# A nanobody against small ribosomal subunit protein uS15c

Target, small ribosomal subunit protein uS15c: MDKYKYIDAQLVGGNKDTGFTASQIYYLTHQISKLTSHLESHSEDYSSRRGLIKLLGKRKRLLIYLSDGDIALYAQIIKNLGIRGLKGR

Starting nanobody, numbered sequentially along its chain: QVQLVESGGGLVQAGDSLRLSCAASGRTSSIFHMGWFRQAPGKERERVASIGASGDYTDYADSVKGRFTISRDNAKRTLYLQMNTLKPEDTAVYYCAALAIPRGTYWGQGTQVTVSS

Predicted complex (target, then binder):
């Protein structure tokens, strides 16, 4: 187990599994934000556009998993990150 | 890039209260979650409490529920731990921690809390 990832999960809260999931959503959202920003000025970067789609898909799957496992933590995460909720998609 | 400085530790008797503070400085806008951990001699460091960015979401270790309260004042960039009904088992070094994205978790140097029976 990666000790650094376990500490992040503990700070986020919830149980070990949902805390880890939630921490990954934080990191993915940062990556998504960077890539989105890049594509605003490099709209023809096909490789980066495919990468963004994959990251968005991964984050969606983690959000579904979190919402099923800990709805309170899910609500906190979407609020903190300004993410559109799964229901209002 | 984030610095955390704890204060408020000391020597108290069982049943007493104590309030810990943690001042955050540097790139504090990247901090999402904060928490208190503690480490007693011969034991692994354990989470005591954590709090979300807005302060609405809190989580506590079972051993401190009902006795300890975590809070934060984002305007002052300060994290608090109110410790009531202290027990000798609460004796430990208490650490402030902050999750800052994307760099990860930052730690303070710790403040000693000693509860005598």
């Amino acid at each position: 187990m990666d000790k650094y990832k376990y500490i992040d999960a503990q700070l986020v809260g919830g149980n070990k599994d949902t805390g880890f999931t939630a921490s990954q959503i934080y990191y993915l959202t940062h990556q998504i934000s960077k890539l989105t920003s890049h594509l605003e000025s490099h709209s023809e970067d096909y490789s980066s556009r495919r990468g963004l789609i994959k990251l968005l898909g991964k984050r969606k799957r983690l959000l579904i998993y979190l919402s099923d496992g800990d709805i309170a933590l899910y609500a906190q995460i979407i609020k903190n990150l300004g993410i559109r909720g799964l229901k209002g998609r | 890039q984030v610095q955390l400085v704890e204060s408020g530790g000391g020597l108290v008797q069982a049943g007493d209260s104590l309030r810990l503070s943690c001042a955050a400085s540097g790139r504090t806008s990247s901090i999402f979650h904060m928490g208190w951990f503690r480490q007693a001699p011969g034991k692994e460091r354990e989470r005591v409490a954590s709090i979300g960015a807005s302060g609405d979401y809190t989580d506590y270790a079972d051993s401190v529920k009902g006795r300890f309260t975590i809070s934060r004042d984002n305007a002052k960039r300060t994290l608090y731990l109110q410790m009531n009904t202290l027990k000798p088992e609460d004796t430990a070094v208490y650490y402030c921690a902050a999750l800052a994205i994307p760099r990860g978790t930052y730690w303070g140097q710790g403040t000693q809390v000693t509860v005598s029976s």

Every structure and outcome described here is a computed prediction, and none rests on a binding measurement.

## CDR1 and CDR2 along the target's helices

The first trial is Ala53→Glu in the binder's CDR2, where the alanine only grazes the target's Gln76 and Asn80. The swap is disfavored by the calculation. Glutamate makes no firmer contact with either residue, and the binder's Thr105 loses touch with target Leu11. A larger, charged group without a partner may unsettle the fit.

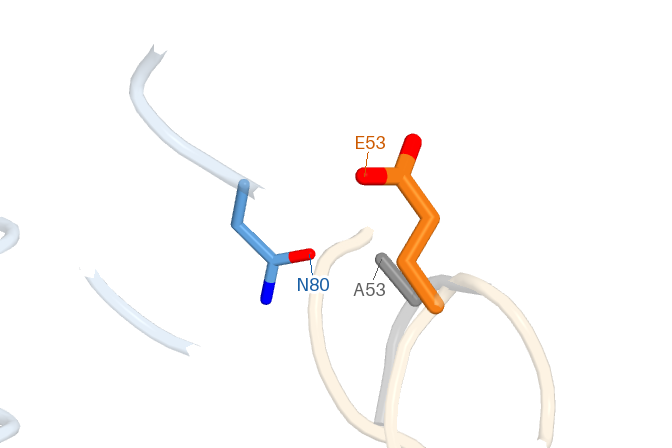
Ala53→Glu beside target Asn80, with the old side chain gray, the new one orange and target residues blue. In every panel, a dashed line is a polar contact in that particular model; the text follows the consensus of the predictions, so the two can differ.

Phe32→Val shrinks a CDR1 side chain that lies against the target's Tyr26, Asn80 and Leu81. This is predicted to be neutral, and the starting design remains the incumbent. Valine keeps Tyr26 and gives up the others, suggesting that the ring's longer reach adds little.

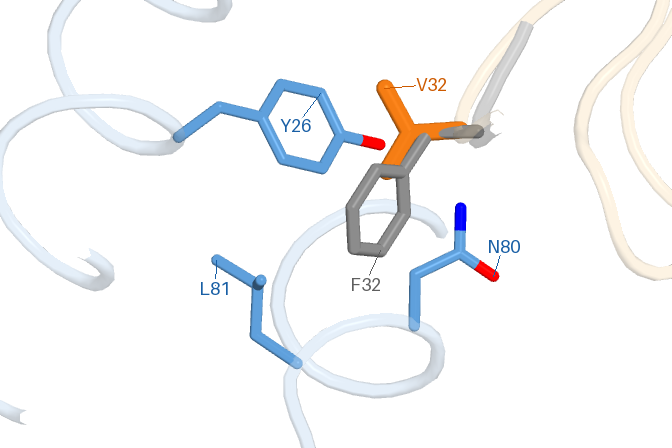
Phe32→Val with target Tyr26, Asn80 and Leu81.

Next door, His33→Phe replaces a ring that rests on target Leu11, Val12 and Tyr26 and also hydrogen-bonds to that tyrosine. The variant scores far below the incumbent, and no reliable complex emerges. Phenylalanine is somewhat larger and lacks the ring nitrogens, so either a lost hydrogen bond or crowding could be responsible.

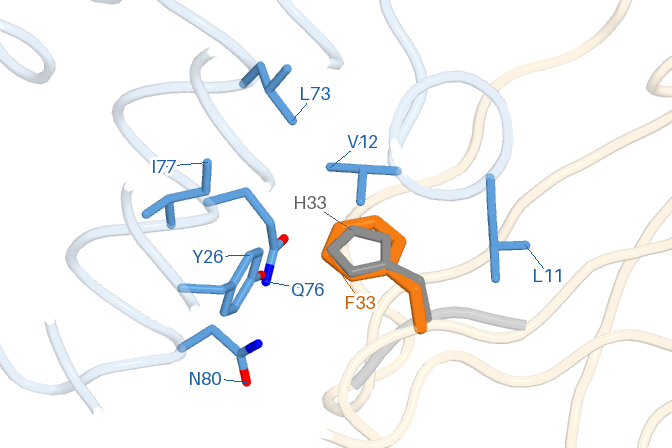
His33→Phe among target residues including Leu11, Val12 and Tyr26.

## CDR3 and the residues around Leu11

In CDR3, Thr105→Tyr changes a residue that contacts target Ile7 and Leu11 while hydrogen-bonding to Asp8. The result is a much poorer predicted binder, with no dependable placement on the target. Threonine offers a methyl and a hydroxyl close to the backbone, which suits this mixed surface. Tyrosine holds its hydroxyl much farther out, on a ring that probably has no room.

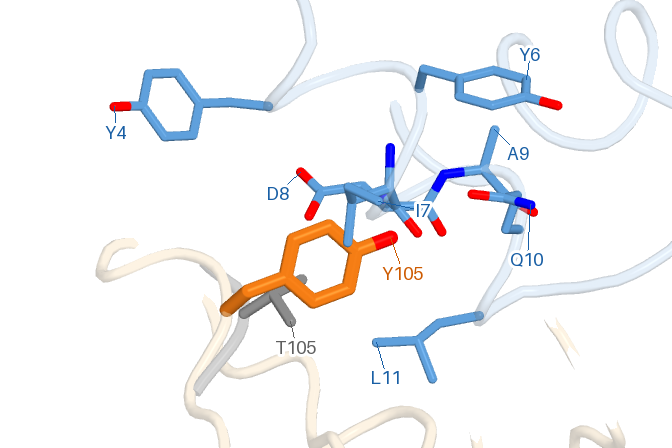
Thr105→Tyr laid onto the earlier design's pose, near target Ile7, Asp8 and Leu11.

Pro102→Phe alters the CDR3 residue that sits against target His30. The calculation strongly disfavors it and cannot settle on a bound arrangement. An aromatic ring can stack with histidine in principle, but the swap also removes proline's restraint on the backbone, which may be what shapes this loop.

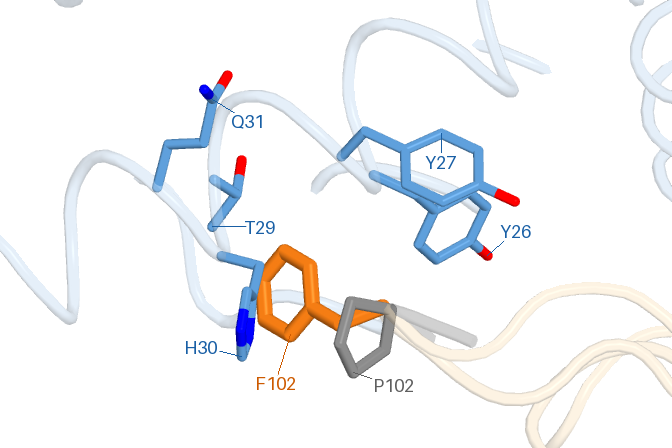
Pro102→Phe laid onto the earlier design's pose, near target Tyr26, Tyr27 and His30.

Met34→Arg involves a CDR1 residue with only marginal contact to target Leu11. It is predicted to be deleterious. Arginine stays just as marginal, but elsewhere the binder loses Ser50's hydrogen bond to the Leu11 backbone, Thr105's contact with Leu11 and Trp107's with Ile7. Position 34 usually points into a nanobody's core, where a charge could disturb the surface built above it.

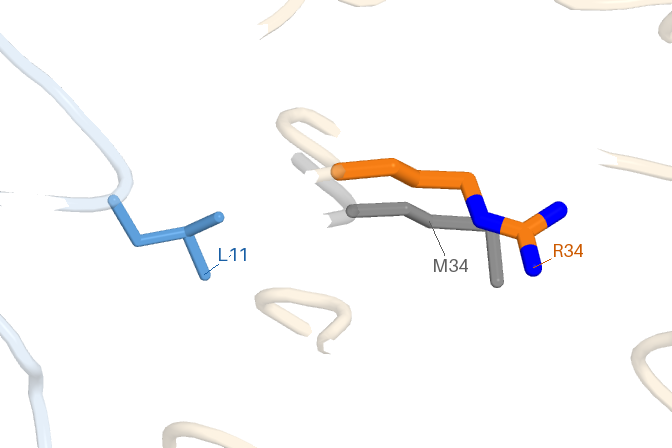
Met34→Arg with target Leu11.

At the base of CDR3, Ala97→Phe enlarges a residue whose methyl meets target Leu11 directly. This scores well below the incumbent, leaving the complex too uncertain to interpret. The binder's His33, Phe37, Ser50 and Thr105 gather around the same leucine, so a phenyl ring probably fills space that the leucine needs.

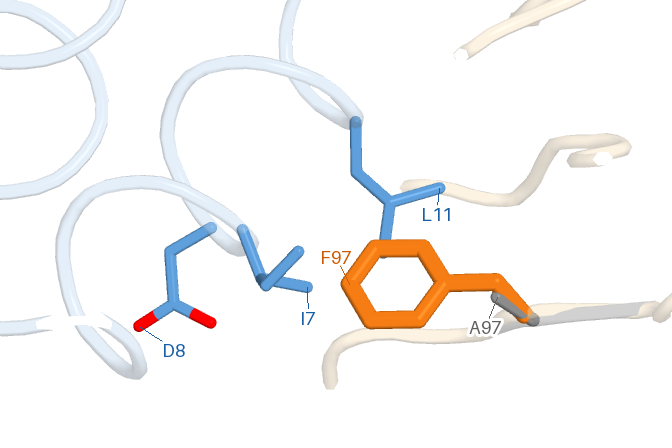
Ala97→Phe laid onto the earlier design's pose, with target Ile7, Asp8 and Leu11.

Pro102→Ser puts a small polar residue in place of the proline against target His30. The predicted effect is strongly deleterious, again without a trustworthy complex. Serine is unlikely to be too bulky, which points toward the loss of proline's rigidity or its compact nonpolar ring.

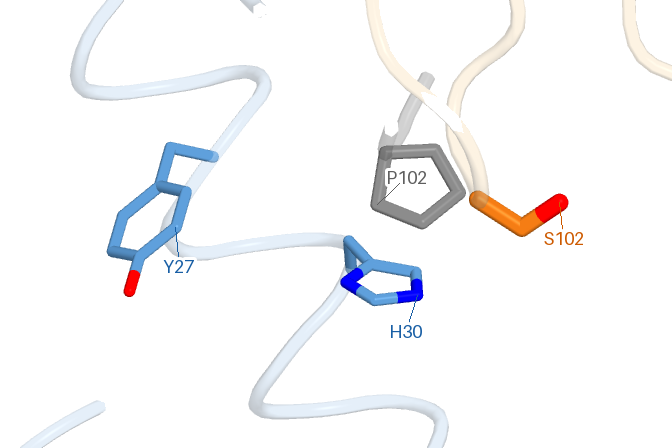
Pro102→Ser with target Tyr27 and His30.

Met34→Tyr returns to the methionine on the fringe of target Leu11. The variant is a better predicted binder and becomes the incumbent, so Tyr34 is carried forward. Tyrosine also only brushes Leu11, and direct contact does not explain the gain. An uncharged aromatic may support the neighboring binding residues from within the fold, where arginine seems to disturb them.

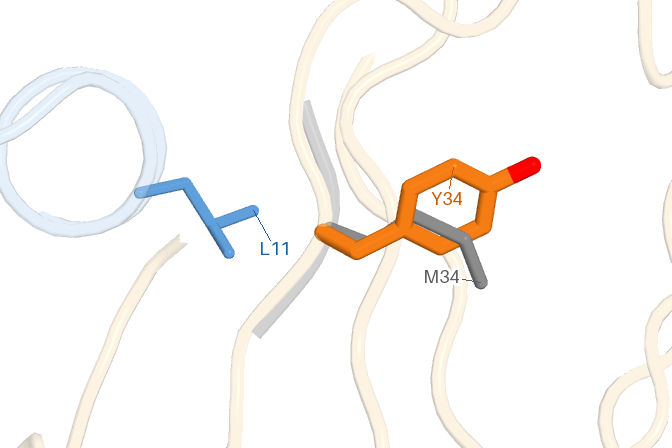
Met34→Tyr with target Leu11.

## The glycine loop and the Tyr26–His30 helix

Asp59→Tyr changes a CDR2 residue that lies against target Gly13 and hydrogen-bonds to the backbone of Gly14. It scores far below the new incumbent. Tyrosine finds no stable contact, and the binder's Ser50 and Thr105 both lose their packing against Leu11. Glycines allow a close approach to the backbone, and a large ring here probably pushes the neighboring surfaces out of register.

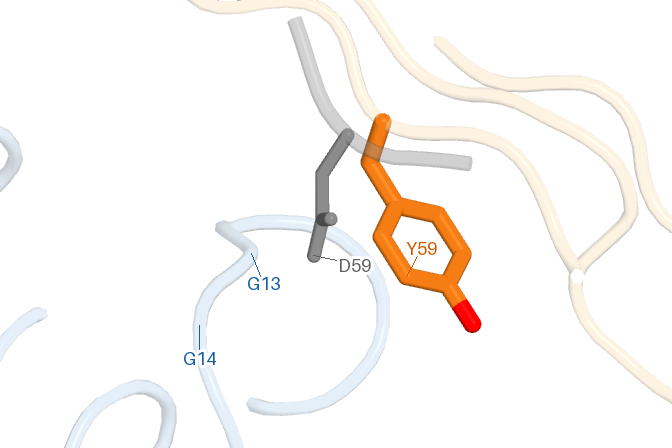
Asp59→Tyr with target Gly13 and Gly14.

Pro102→Ile offers target His30 a branched hydrocarbon in place of the proline ring. The calculation heavily disfavors the swap and gives no convincing binding mode. Nonpolar character alone appears insufficient, which strengthens the case that backbone geometry matters here.

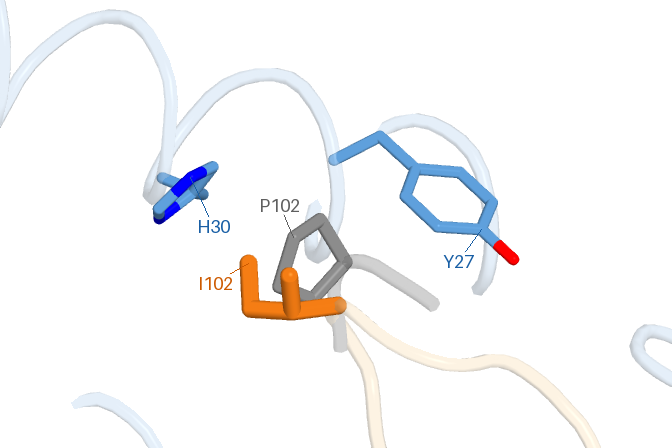
Pro102→Ile with target Tyr27 and His30.

In the incumbent, CDR3's Leu99 touches both Asp8 and Leu11 of the target, and Leu99→Lys places a positive charge there. The variant is a far poorer predicted binder, and its position on the target is unresolved. A salt bridge with Asp8 is conceivable, but burying an amine and losing leucine's branched shape beside Leu11 may cost more than such a bridge returns.

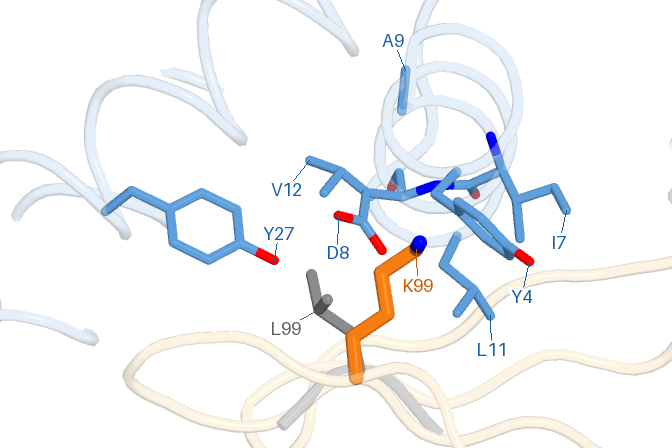
Leu99→Lys laid onto the earlier design's pose, near target Asp8, Leu11, Val12 and Tyr27.

Ala53→Ser adds a hydroxyl to a CDR2 residue that has no consistent target contact in the incumbent. The variant scores about level and is not kept. Serine makes only glancing contact with target Asn80. Taken with the glutamate result, this suggests an edge position that accepts small neutral residues but gains little from them.

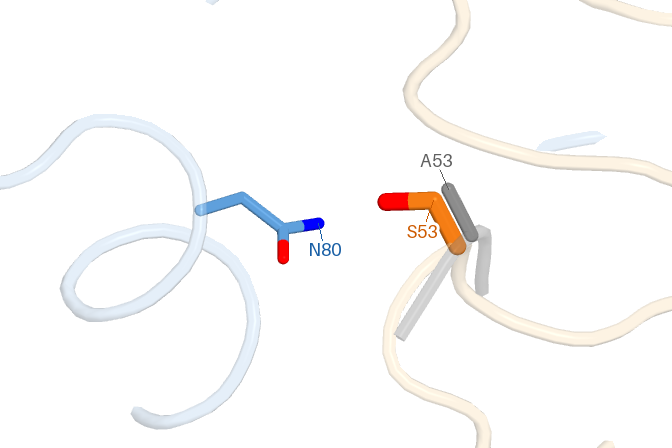
Ala53→Ser with target Asn80.

Ile101→Pro replaces the CDR3 side chain that spans target Tyr26, Tyr27 and His30. This is predicted to be highly deleterious. Proline still reaches the same residues, but the binder's Phe32 loses Asn80, Leu99 loses Leu11, and Asp59 loses its hydrogen bond to Gly14. A proline directly before Pro102 probably reshapes the loop and shifts how the whole nanobody sits.

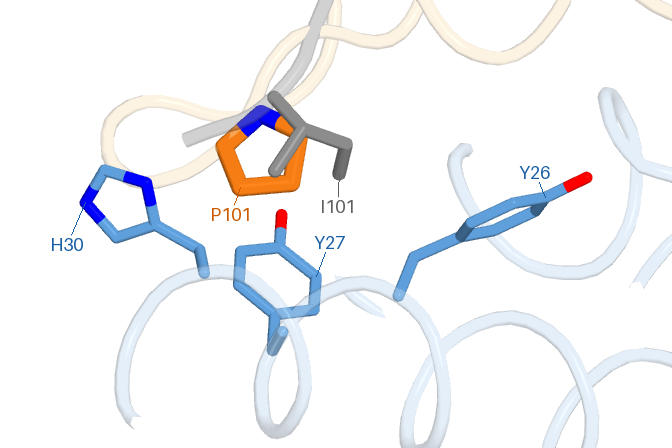
Ile101→Pro with target Tyr26, Tyr27 and His30.

## The CDR3 backbone and the CDR2 rim

Ala98→Asn sits near the start of CDR3, where alanine is only just in reach of target Leu11. The calculation comes out strongly against it, with no credible docked structure. So faint a contact hardly explains that result. A larger polar side chain may instead disrupt the loop's base, between the Leu11-facing Ala97 and Leu99.

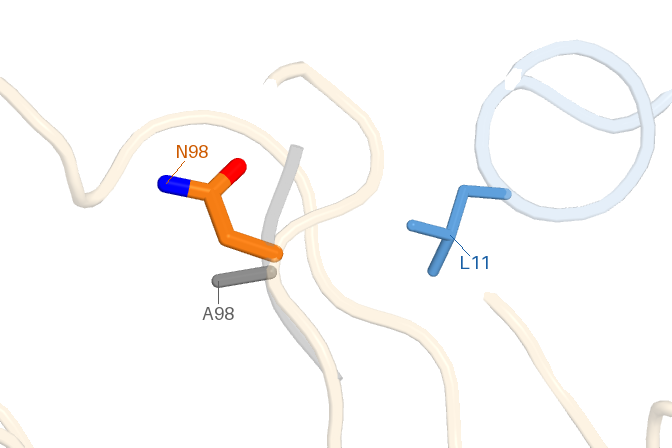
Ala98→Asn laid onto the earlier design's pose, with target Leu11.

Pro102→Val sets a residue of nearly proline's size against target His30. It scores far below the incumbent and yields no reliable complex. With aromatic, small polar and branched replacements all faring alike, the likeliest common cause is loss of the ring that constrains the backbone.

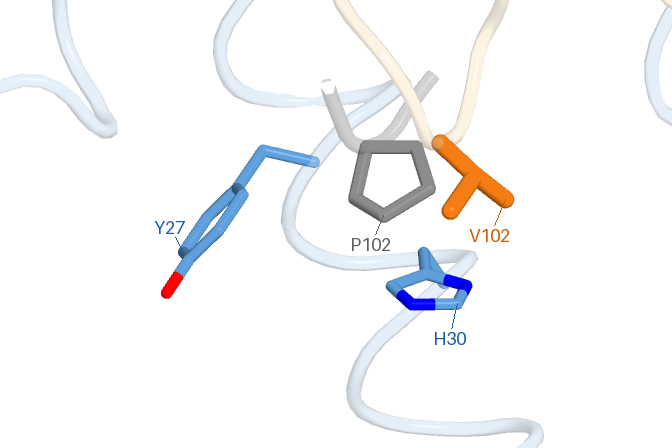
Pro102→Val with target Tyr27 and His30.

Asp56→Asn removes the charge from a CDR2 residue that forms a salt bridge with target Lys79. The swap is favored by the calculation, and the design with both Tyr34 and Asn56 becomes the incumbent. Asparagine only skims Gln76 and Lys79, so the contacts do not account for the improvement. Exposed salt bridges often contribute little because water competes for both charges, and a neutral amide may be easier to accommodate at this rim.

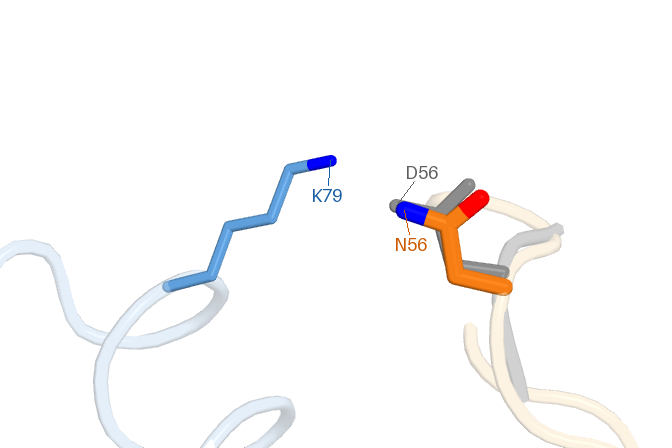
Asp56→Asn with target Lys79.

Gly104→Leu adds a side chain where CDR3 passes lightly by target Asp8 and Tyr27. The variant is a much poorer predicted binder, and how it would bind is left uncertain. Glycine may permit a backbone turn that leucine cannot adopt, or the gap may simply be too narrow.

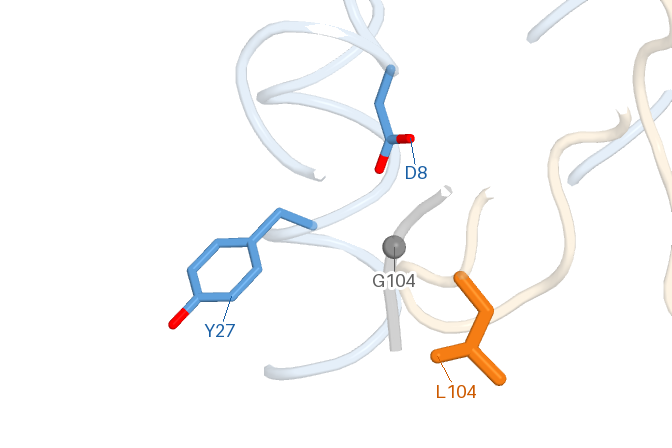
Gly104→Leu with target Asp8 and Tyr27.

Asp59→Ser shortens the CDR2 residue that meets target Gly13 and hydrogen-bonds to the Gly14 backbone. It is predicted to be neutral, so aspartate stays. Serine retains only loose contact with the two glycines. The hydrogen bond therefore looks dispensable, and tyrosine's earlier penalty more likely comes from its bulk.

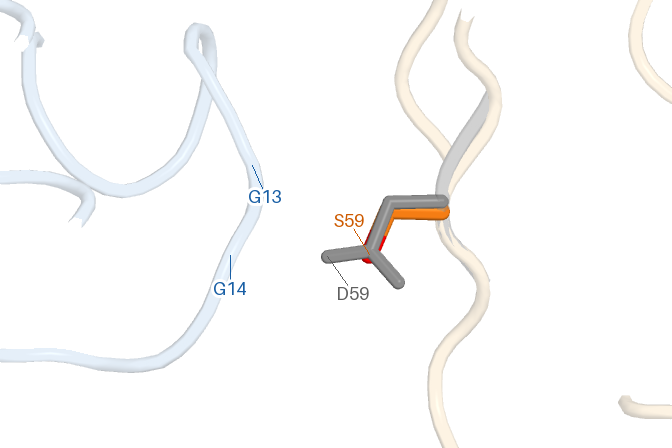
Asp59→Ser with target Gly13 and Gly14.

## What the target wants from a binder

The best design carries Met34→Tyr + Asp56→Asn. It is a better predicted binder than the starting nanobody, and its modelled interface is moderately confident.

Final sequence: QVQLVESGGGLVQAGDSLRLSCAASGRTSSIFHYGWFRQAPGKERERVASIGASGNYTDYADSVKGRFTISRDNAKRTLYLQMNTLKPEDTAVYYCAALAIPRGTYWGQGTQVTVSS

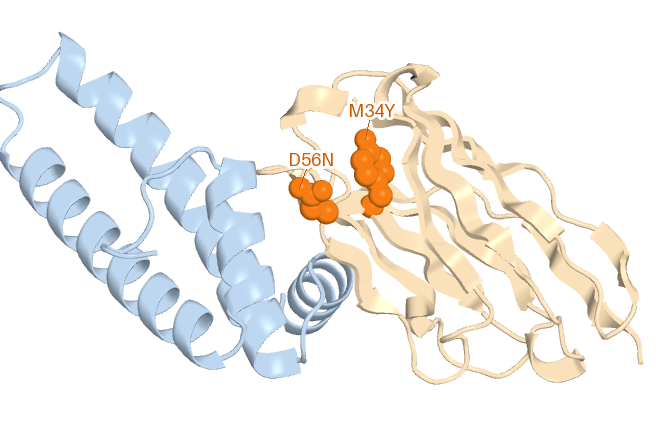
The whole final complex, with the target pale blue, the binder pale orange and the side chains of Tyr34 and Asn56 as orange spheres.

The predictions favor a close fit around target Leu11 and its helical neighbors Ile7, Asp8 and Val12. On the binder, that means a small Ala97, a nonpolar Leu99, and His33 and Thr105, which combine packing with hydrogen bonds to Tyr26 and Asp8. Binder residues Phe37, Arg47, Ser50 and Trp107 complete this surface, while Tyr57 reaches target Gly14, Ala72, Leu73 and Gln76, although no trial tests them.

Against target Tyr26, Tyr27 and His30, the calculation prefers CDR3 as it stands, with Ile101 supplying the nonpolar contact and Ala98, Pro102 and Gly104 probably maintaining the loop's shape. Every swap tried in this loop is strongly disfavored.

There is more latitude away from that center. Binder position 32 accepts phenylalanine or valine, 53 alanine or serine, and 59 aspartate or serine. The predicted gains come from an aromatic residue at 34 and a neutral amide at 56, neither of which adds a firm target contact. The predictions argue against bulky rings crowding target Leu11 or the glycine loop, against new charges at binder positions 34, 53 and 99, and against adding a proline at 101 or removing the one at 102.